# Minibinder design against a Cyclobacteriaceae universal stress protein

The target was a universal stress protein from a Cyclobacteriaceae bacterium.

Target sequence: MKAILCALDFTKASGEALKEAIRLANEKKTHLIVLYTYRLLYTNGLSLAEYRKQVEAKAREEFELLLSNQQVNQKLPIEFIIEIGFLSDRIESYVAKNKVECLVMCEKLAQTMNENLGISLEHFTASLKIPVVIIPESLEIG

Starting binder sequence: EISIEEFIKELKKFFAKIKAKGQRFSDETREEVWKLIEKQAKKRGVSIKKLVEEVLKKLAKSKKPSKETARLNDLMLEILAKAEEEDQ

In silico complex, binder last:
Amino acid sequence: MKAILCALDFTKASGEALKEAIRLANEKKTHLIVLYTYRLLYTNGLSLAEYRKQVEAKAREEFELLLSNQQVNQKLPIEFIIEIGFLSDRIESYVAKNKVECLVMCEKLAQTMNENLGISLEHFTASLKIPVVIIPESLEIG
Amino acid sequence: EISIEEFIKELKKFFAKIKAKGQRFSDETREEVWKLIEKQAKKRGVSIKKLVEEVLKKLAKSKKPSKETARLNDLMLEILAKAEEEDQ
């Protein structure tokens, strides 16, 4: 069973990417993997372990809130994965180790990721050898 | 016996070797760096945590870090966080 992989960063546009990822997972009758990445910050007065706990707890809380605003099929299996590091590295690692139907992410997140790539975004996505669905940033109200 | 700066150069050479092979930064890469850190900490008679803290201090002096330096810094923070958990 090939999973739908959704990368998000909790920006305003991430809700639209998650919505499309949920739709695709239901359509394909498969499960949804939601991937969030963050980088560690070396701070005074807070251990890195405590920093990780705080960031990951906040991310889970924000994901639950974001998910609560969606109409989710009660039988849709959803796994929320939090990883440390660069998003592109973690996407590539996940796709290499797992069966993935497609990657879904919003345009703004893809642009941010592209700024940290050593290769073009097009080359990166082609190297994944799976479809990549980029969700436009916003809908203009007409 | 080597300086922290020389050790940082060794770590960067390791990253350059991986890049030259067309490999990406993977879990295997993380494990190899762990082994390099463990070996160096043993040679110096210090904990992994102490060695990593010294590396981080040297990396923090750079105001214009390369992408490789930023990746090294992130990996050092990852290792430090794990070392802190193991001390718990």
């Amino acid at each position: 069973m090939k999973a739908i992989l959704c990368a998000l960063d909790f920006t305003k546009a991430s809700g639209e990417a998650l919505k499309e990822a949920i739709r695709l997972a239901n359509e394909k009758k498969t499960h949804l993997i939601v991937l969030y990445t963050y980088r560690l910050l070396y701070t005074n007065g807070l251990s890195l372990a405590e920093y990780r706990k705080q960031v990951e707890a906040k991310a889970r809380e924000e994901f639950e809130l974001l998910l609560s605003n969606q109409q989710v099929n009660q039988k849709l299996p959803i796994e929320f994965i939090i990883e440390i590091g660069f998003l592109s590295d973690r996407i590539e690692s996940y796709v290499a180790k797992n069966k993935v139907e497609c990657l879904v992410m919003c345009e703004k997140l893809a642009q941010t990721m592209n700024e940290n790539l050593g290769i073009s975004l097009e080359h990166f996505t082609a190297s994944l050898k799976i479809p990549v669905v980029i969700i436009p940033e916003s809908l203009e109200i007409g | 016996e080597i300086s922290i700066e020389e050790f940082i150069k060794e770590l960067k050479k390791f990253f350059a070797k991986i890049k030259a092979k067309g490999q990406r930064f993977s879990d295997e890469t993380r494990e190899e760096v762990w082994k390099l850190i463990e070996k160096q900490a043993k040679k110096r008679g210090v904990s992994i945590k102490k060695l990593v803290e010294e590396v981080l201090k040297k990396l923090a002096k750079s105001k214009k870090p390369s992408k490789e330096t930023a990746r090294l810094n992130d990996l050092m923070l990852e290792i430090l966080a794990k070392a802190e958990e193991e001390d718990q």

Every structure and binding outcome described here was predicted by computer rather than measured.

## 1. K67E, E78R and E84A

The first mutant combined K67E, E78R and E84A in binder helix 4, and predicted binding was reduced. These replacements reversed two charges and removed another. Neither the mutant nor the starting design could be placed reliably on the target, so contacts offered no explanation. The starting design remained the incumbent.

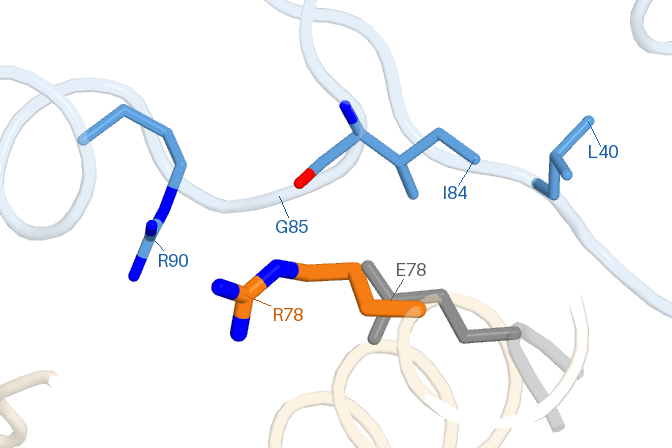
Binder replacement E78R near target L40, I84, G85 and R90, with the old side chain in gray, the new one in orange and target residues in blue. Only one of the repeated predictions is pictured each time, with dashes for its possible hydrogen bonds; a bond that most other predictions lack is treated as absent in the text.

## 2. D27H, A70M and R71E

With D27H in binder helix 2 and A70M and R71E in helix 4, the mutant underperformed the incumbent in silico. Its position on the target was again uncertain, leaving no structural explanation. None of the replacements was kept.

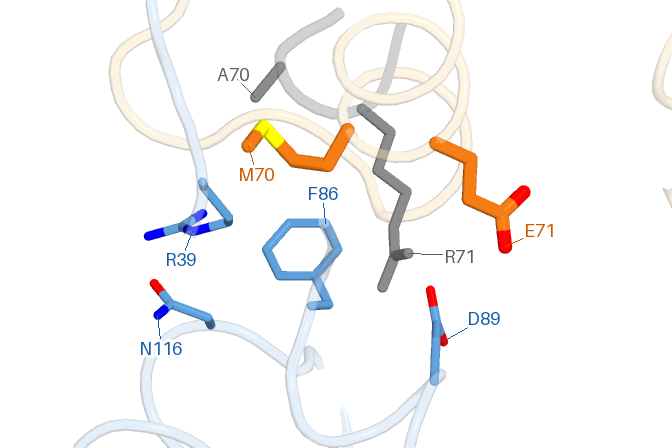
Binder replacements R71E and A70M with target R39, F86, D89 and N116.

## 3. K57I, L77V and A81I

K57I in binder helix 3, together with L77V and A81I in helix 4, was predicted to stabilize the complex. A well-defined binding mode emerged. Binder I57 lay against target Y42, V77 met target L40 and L48, and I81 rested on target L48, A49 and R52. The branched, nonpolar side chains plausibly suited this largely hydrophobic patch, though their separate contributions were unknown. All three were carried forward in the new incumbent.

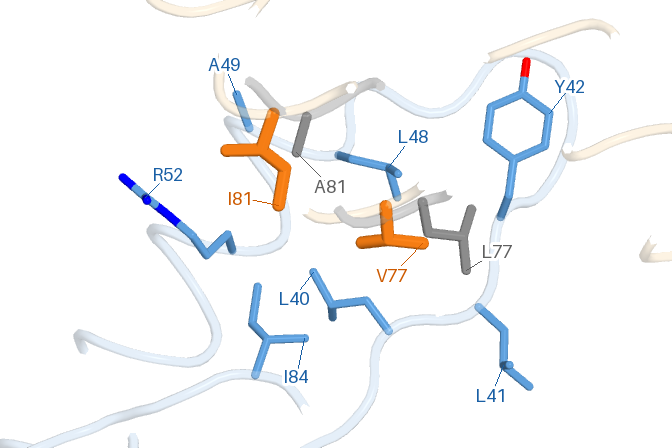
Binder replacements A81I and L77V with target L40, L41, Y42, L48, A49, R52 and I84.

## 4. R24N, E53D and A70D

The next mutant carried R24N in a binder loop, E53D in helix 3 and A70D in helix 4, and was predicted to bind far more weakly. In the incumbent, R24 formed a salt bridge with target E92, and E53 leaned on target Y42. Binder A70 touched target F86 and hydrogen-bonded through its backbone to target R39.

The mutant had no dependable placement. Losing the arginine's charge, shortening residue 53 or putting a carboxylate beside an aromatic ring could each have contributed. The incumbent was retained.

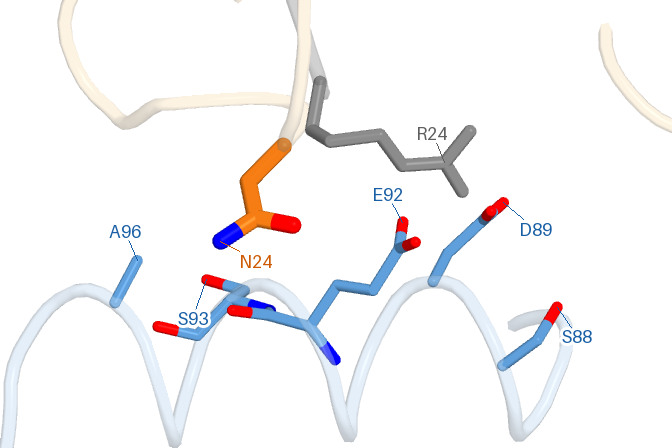
Binder replacement R24N, with the mutant superimposed on the earlier design's pose, beside target S88, D89, E92, S93 and A96.

## 5. E85P

E85P, in binder helix 4, was predicted to destabilize the complex severely. The glutamate had paired with target R52, and the mutant no longer settled into a clear binding mode. Proline cannot form that salt bridge and also tends to disrupt helices, so either effect might have been responsible. E85 stayed.

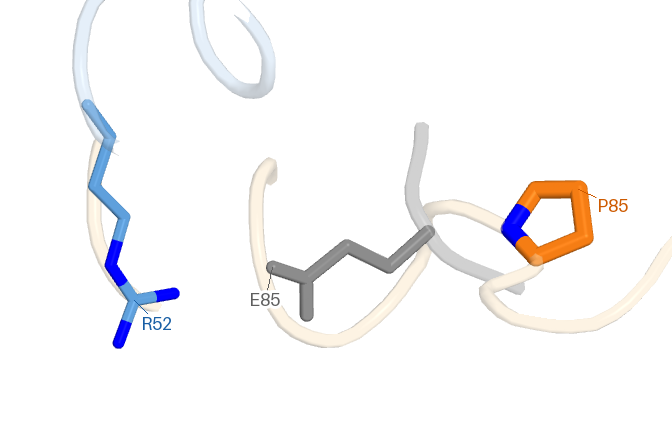
Binder replacement E85P beside target R52.

## 6. E85R

Predicted binding was sharply reduced by E85R at the same position. The salt bridge to target R52 again disappeared, along with any reliable placement. Arginine is comfortable in helices but would set a positive charge opposite R52. The loss of the acidic partner was therefore the simplest explanation common to both replacements, and the incumbent stood.

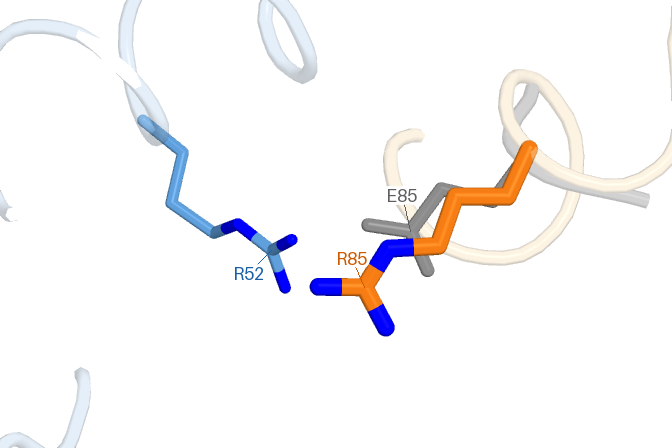
Binder replacement R30V's neighbour-free comparison is not shown; see E85R, superimposed on the earlier design's pose, beside target R52.

## 7. R30V

The R30V mutant, altered in binder helix 2, was predicted to bind more weakly. R30 had sat near target R90, an apparently unfavorable meeting of positive charges, yet with valine the binding mode became uncertain. That contact did not explain the result. Binder R30 was retained.

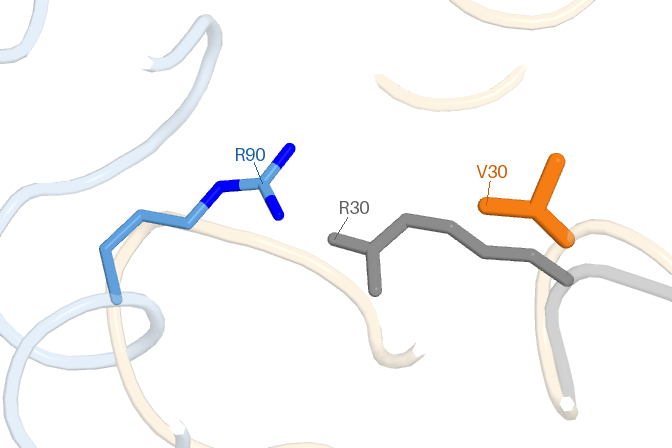
Binder replacement R30V, superimposed on the earlier design's pose, beside target R90.

## 8. E78I

With E78I in binder helix 4, predicted binding was greatly improved. The glutamate had touched I84 on a target strand and formed a salt bridge with target R90. Isoleucine gave up the bridge and kept the contact with I84, suggesting that a nonpolar partner for that residue mattered more than the charge pair.

Elsewhere, binder D27 took over the pairing with R90. Binder R30 came to rest against R90 and hydrogen-bonded to the backbone of target I84, while binder E53 lost touch with target Y42. This mutant became the incumbent.

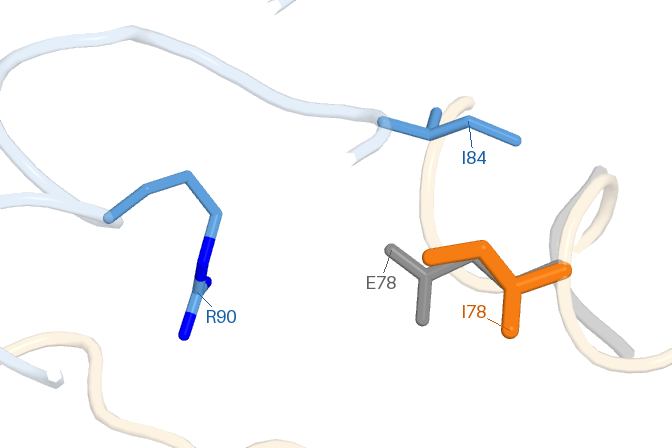
Binder replacement E78I with target I84 and R90.

## 9. R30I, A70Q and D74N

Combining R30I in binder helix 2 with A70Q and D74N in helix 4 gave a mutant that underperformed badly in silico. It adopted a different pose, in which I30 had none of the arginine's contacts with target I84 and R90. Binder A70 had engaged target R39 and F86, whereas Q70 only grazed R39 and L41. Binder D74 had touched target I84 and formed a salt bridge with R39, whereas neutral N74 merely brushed target G85 and F86.

Weakened anchoring at R39 was a plausible cause, but no replacement could be singled out. All three were discarded.

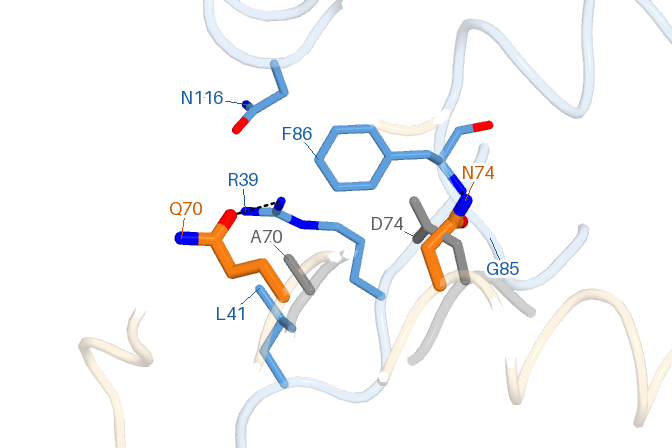
Binder replacements D74N and A70Q, with the old binder superimposed on the new pose, near target R39, L41, G85, F86 and N116.

## 10. K67I

The mutant bearing K67I in binder helix 4 was predicted to bind more tightly. Lysine had lain along target F86 and N116, while isoleucine met target L117, a hydrophobic pairing that may have explained the gain.

Binder F25 also gained contact with target R90, and E53 and I57 with target Y42. Binder R24 no longer lay against target E92, and D27 lost its salt bridges to target R90 and K97. K67I was carried into the new incumbent.

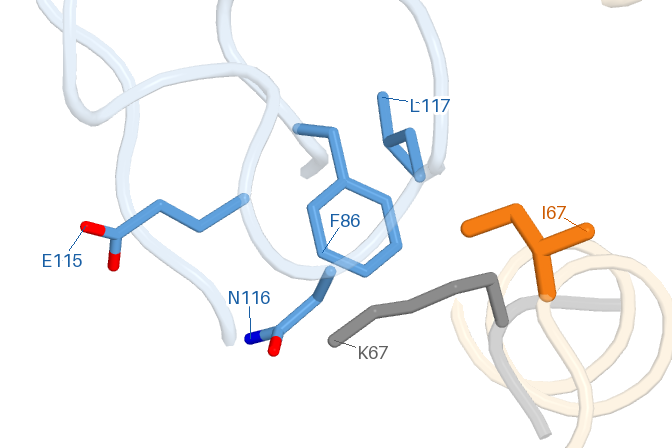
Binder replacement K67I with target F86, E115, N116 and L117.

## 11. F25W

F25W, in a binder loop, left predicted binding essentially unchanged. Like phenylalanine, tryptophan rested on target D89 and R90, and its larger ring also reached S93. Neighboring binder R24 lost its salt bridge to D89, perhaps offsetting the added contact. The incumbent kept F25.

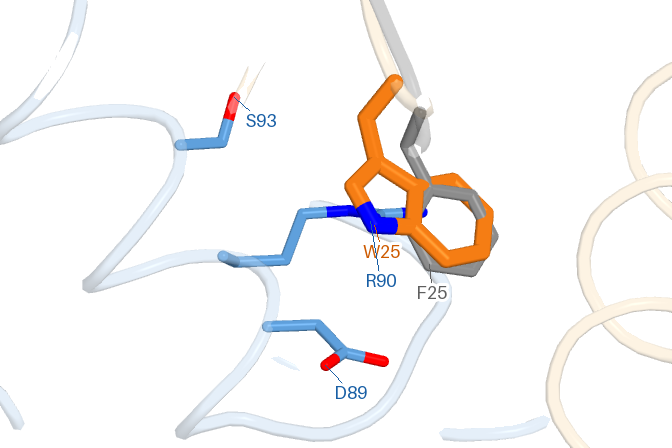
Binder replacement F25W with target D89, R90 and S93.

## 12. R30Y, E53Q and V77I

R30Y, E53Q and V77I, in binder helices 2, 3 and 4 respectively, were together predicted to destabilize the complex. Y30 found no lasting partner, while Q53 preserved the contact with target Y42. The larger I77 still met target L40 and L48 but touched Y42 instead of I84. Binder I67 also parted from target L117, and D74 from target G85. The extra bulk at position 77 may have shifted helix 4, although the other replacements could equally have caused the decline. None was adopted.

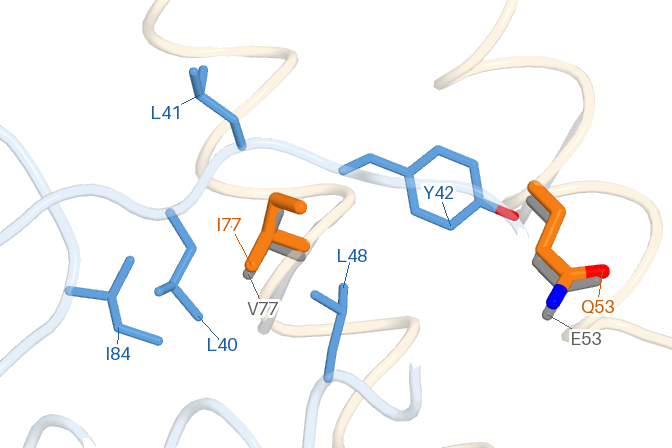
Binder replacements V77I and E53Q with target L40, L41, Y42, L48 and I84.

## 13. R30M

R30M in binder helix 2 underperformed the incumbent in silico. Methionine removed the positive charge near target R90 but made no persistent contact of its own. As with valine, relieving the apparent repulsion did not help. Arginine may have supported the binder's fold or offered occasional hydrogen bonds, such as the earlier one to the target I84 backbone. It was kept.

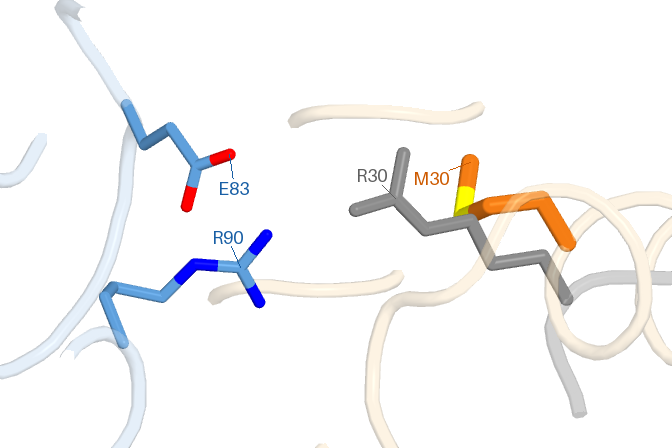
Binder replacement R30M with target E83 and R90.

## 14. E68Y

Predicted binding was reduced with E68Y in binder helix 4. Neither side chain engaged the target consistently, so any effect was probably indirect. Binder F25 traded its packing against target D89 and R90 for a backbone hydrogen bond to R90, and binder I57 lost target Y42. Binder R24 gained contact with target E92, and D27 paired with R90. These shifts did not clearly explain the outcome, and E68 stayed.

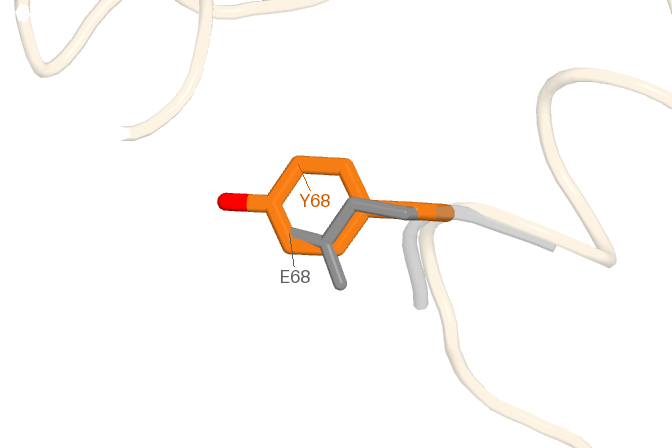
Binder replacement E68Y, with no target residue close enough to be drawn.

## 15. E53K

Reversing a charge in binder helix 3 with E53K gave a mutant predicted to bind more weakly. Glutamate had rested against target Y42, which lysine only skimmed. Farther away, binder R24 and R71 lost interactions with target D89, and F25 with target R90. New contacts from R24 to target E92, and from binder D27 to target R90 and S93, apparently did not compensate. The incumbent was retained.

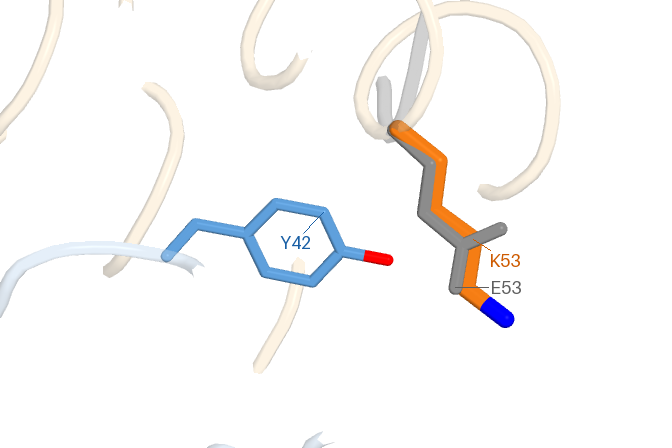
Binder replacement E53K beside target Y42.

## 16. R30P, E53D and L56K

R30P in binder helix 2, with E53D and L56K in helix 3, was predicted to destabilize the complex markedly. None of the new residues held a contact with the target. E53 and L56 had both lain against target Y42, and binder I57 now lost it too. Although binder D74 gained packing against target R39, the hydrogen bond from A70 to R39 vanished, as did the salt bridge from binder R24 to target D89.

Uncovering Y42 and placing proline in a helix were both plausible causes, and they could not be separated. The mutant was discarded.

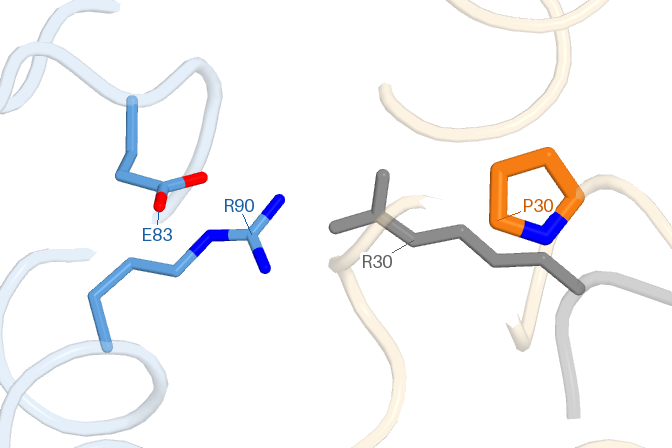
Binder replacement R30P with target E83 and R90.

## The final design and what the target favors

The best design was the mutant from trial 10, carrying K57I, K67I, L77V, E78I and A81I. It far outperformed the starting design in silico and had a confidently modelled interface.

Final binder sequence: EISIEEFIKELKKFFAKIKAKGQRFSDETREEVWKLIEKQAKKRGVSIKKLVEEVLIKLAKSKKPSIETARLNDLMVIILIKAEEEDQ

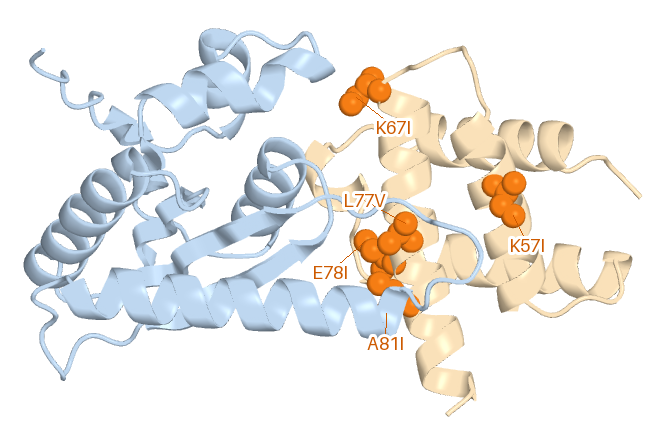
The final complex, with the target in pale blue, the binder in pale orange and side chains that differ from the start as orange spheres.

The predictions favored a nonpolar face on binder helix 4. V77, I78, L80 and I81 together covered target L40, Y42, L48, A49, R52 and I84, while I67 reached target L117. Isoleucine at 78 and at 67 had the clearest support, since each was introduced alone. From helix 3, E53, L56 and I57 surrounded target Y42, and every mutant that altered E53 fared worse.

Around this face, the predictions favored matched polar partners, most clearly an acid at binder position 85 opposite target R52. Binder D74 and the backbone of the small A70 held target R39, though neither was tested alone. Binder E84 hydrogen-bonded to target S47 and the backbone of L48 and A49. Basic binder residues met the target's acidic helix, with K21 pairing with E92, and R24 and R71 with D89. Either phenylalanine or tryptophan served at binder position 25.

The predictions argued against proline or arginine at binder position 85, lysine at 53 and tyrosine at 68. They also favored keeping binder R30 despite its closeness to target R90, because every mutant that replaced it underperformed.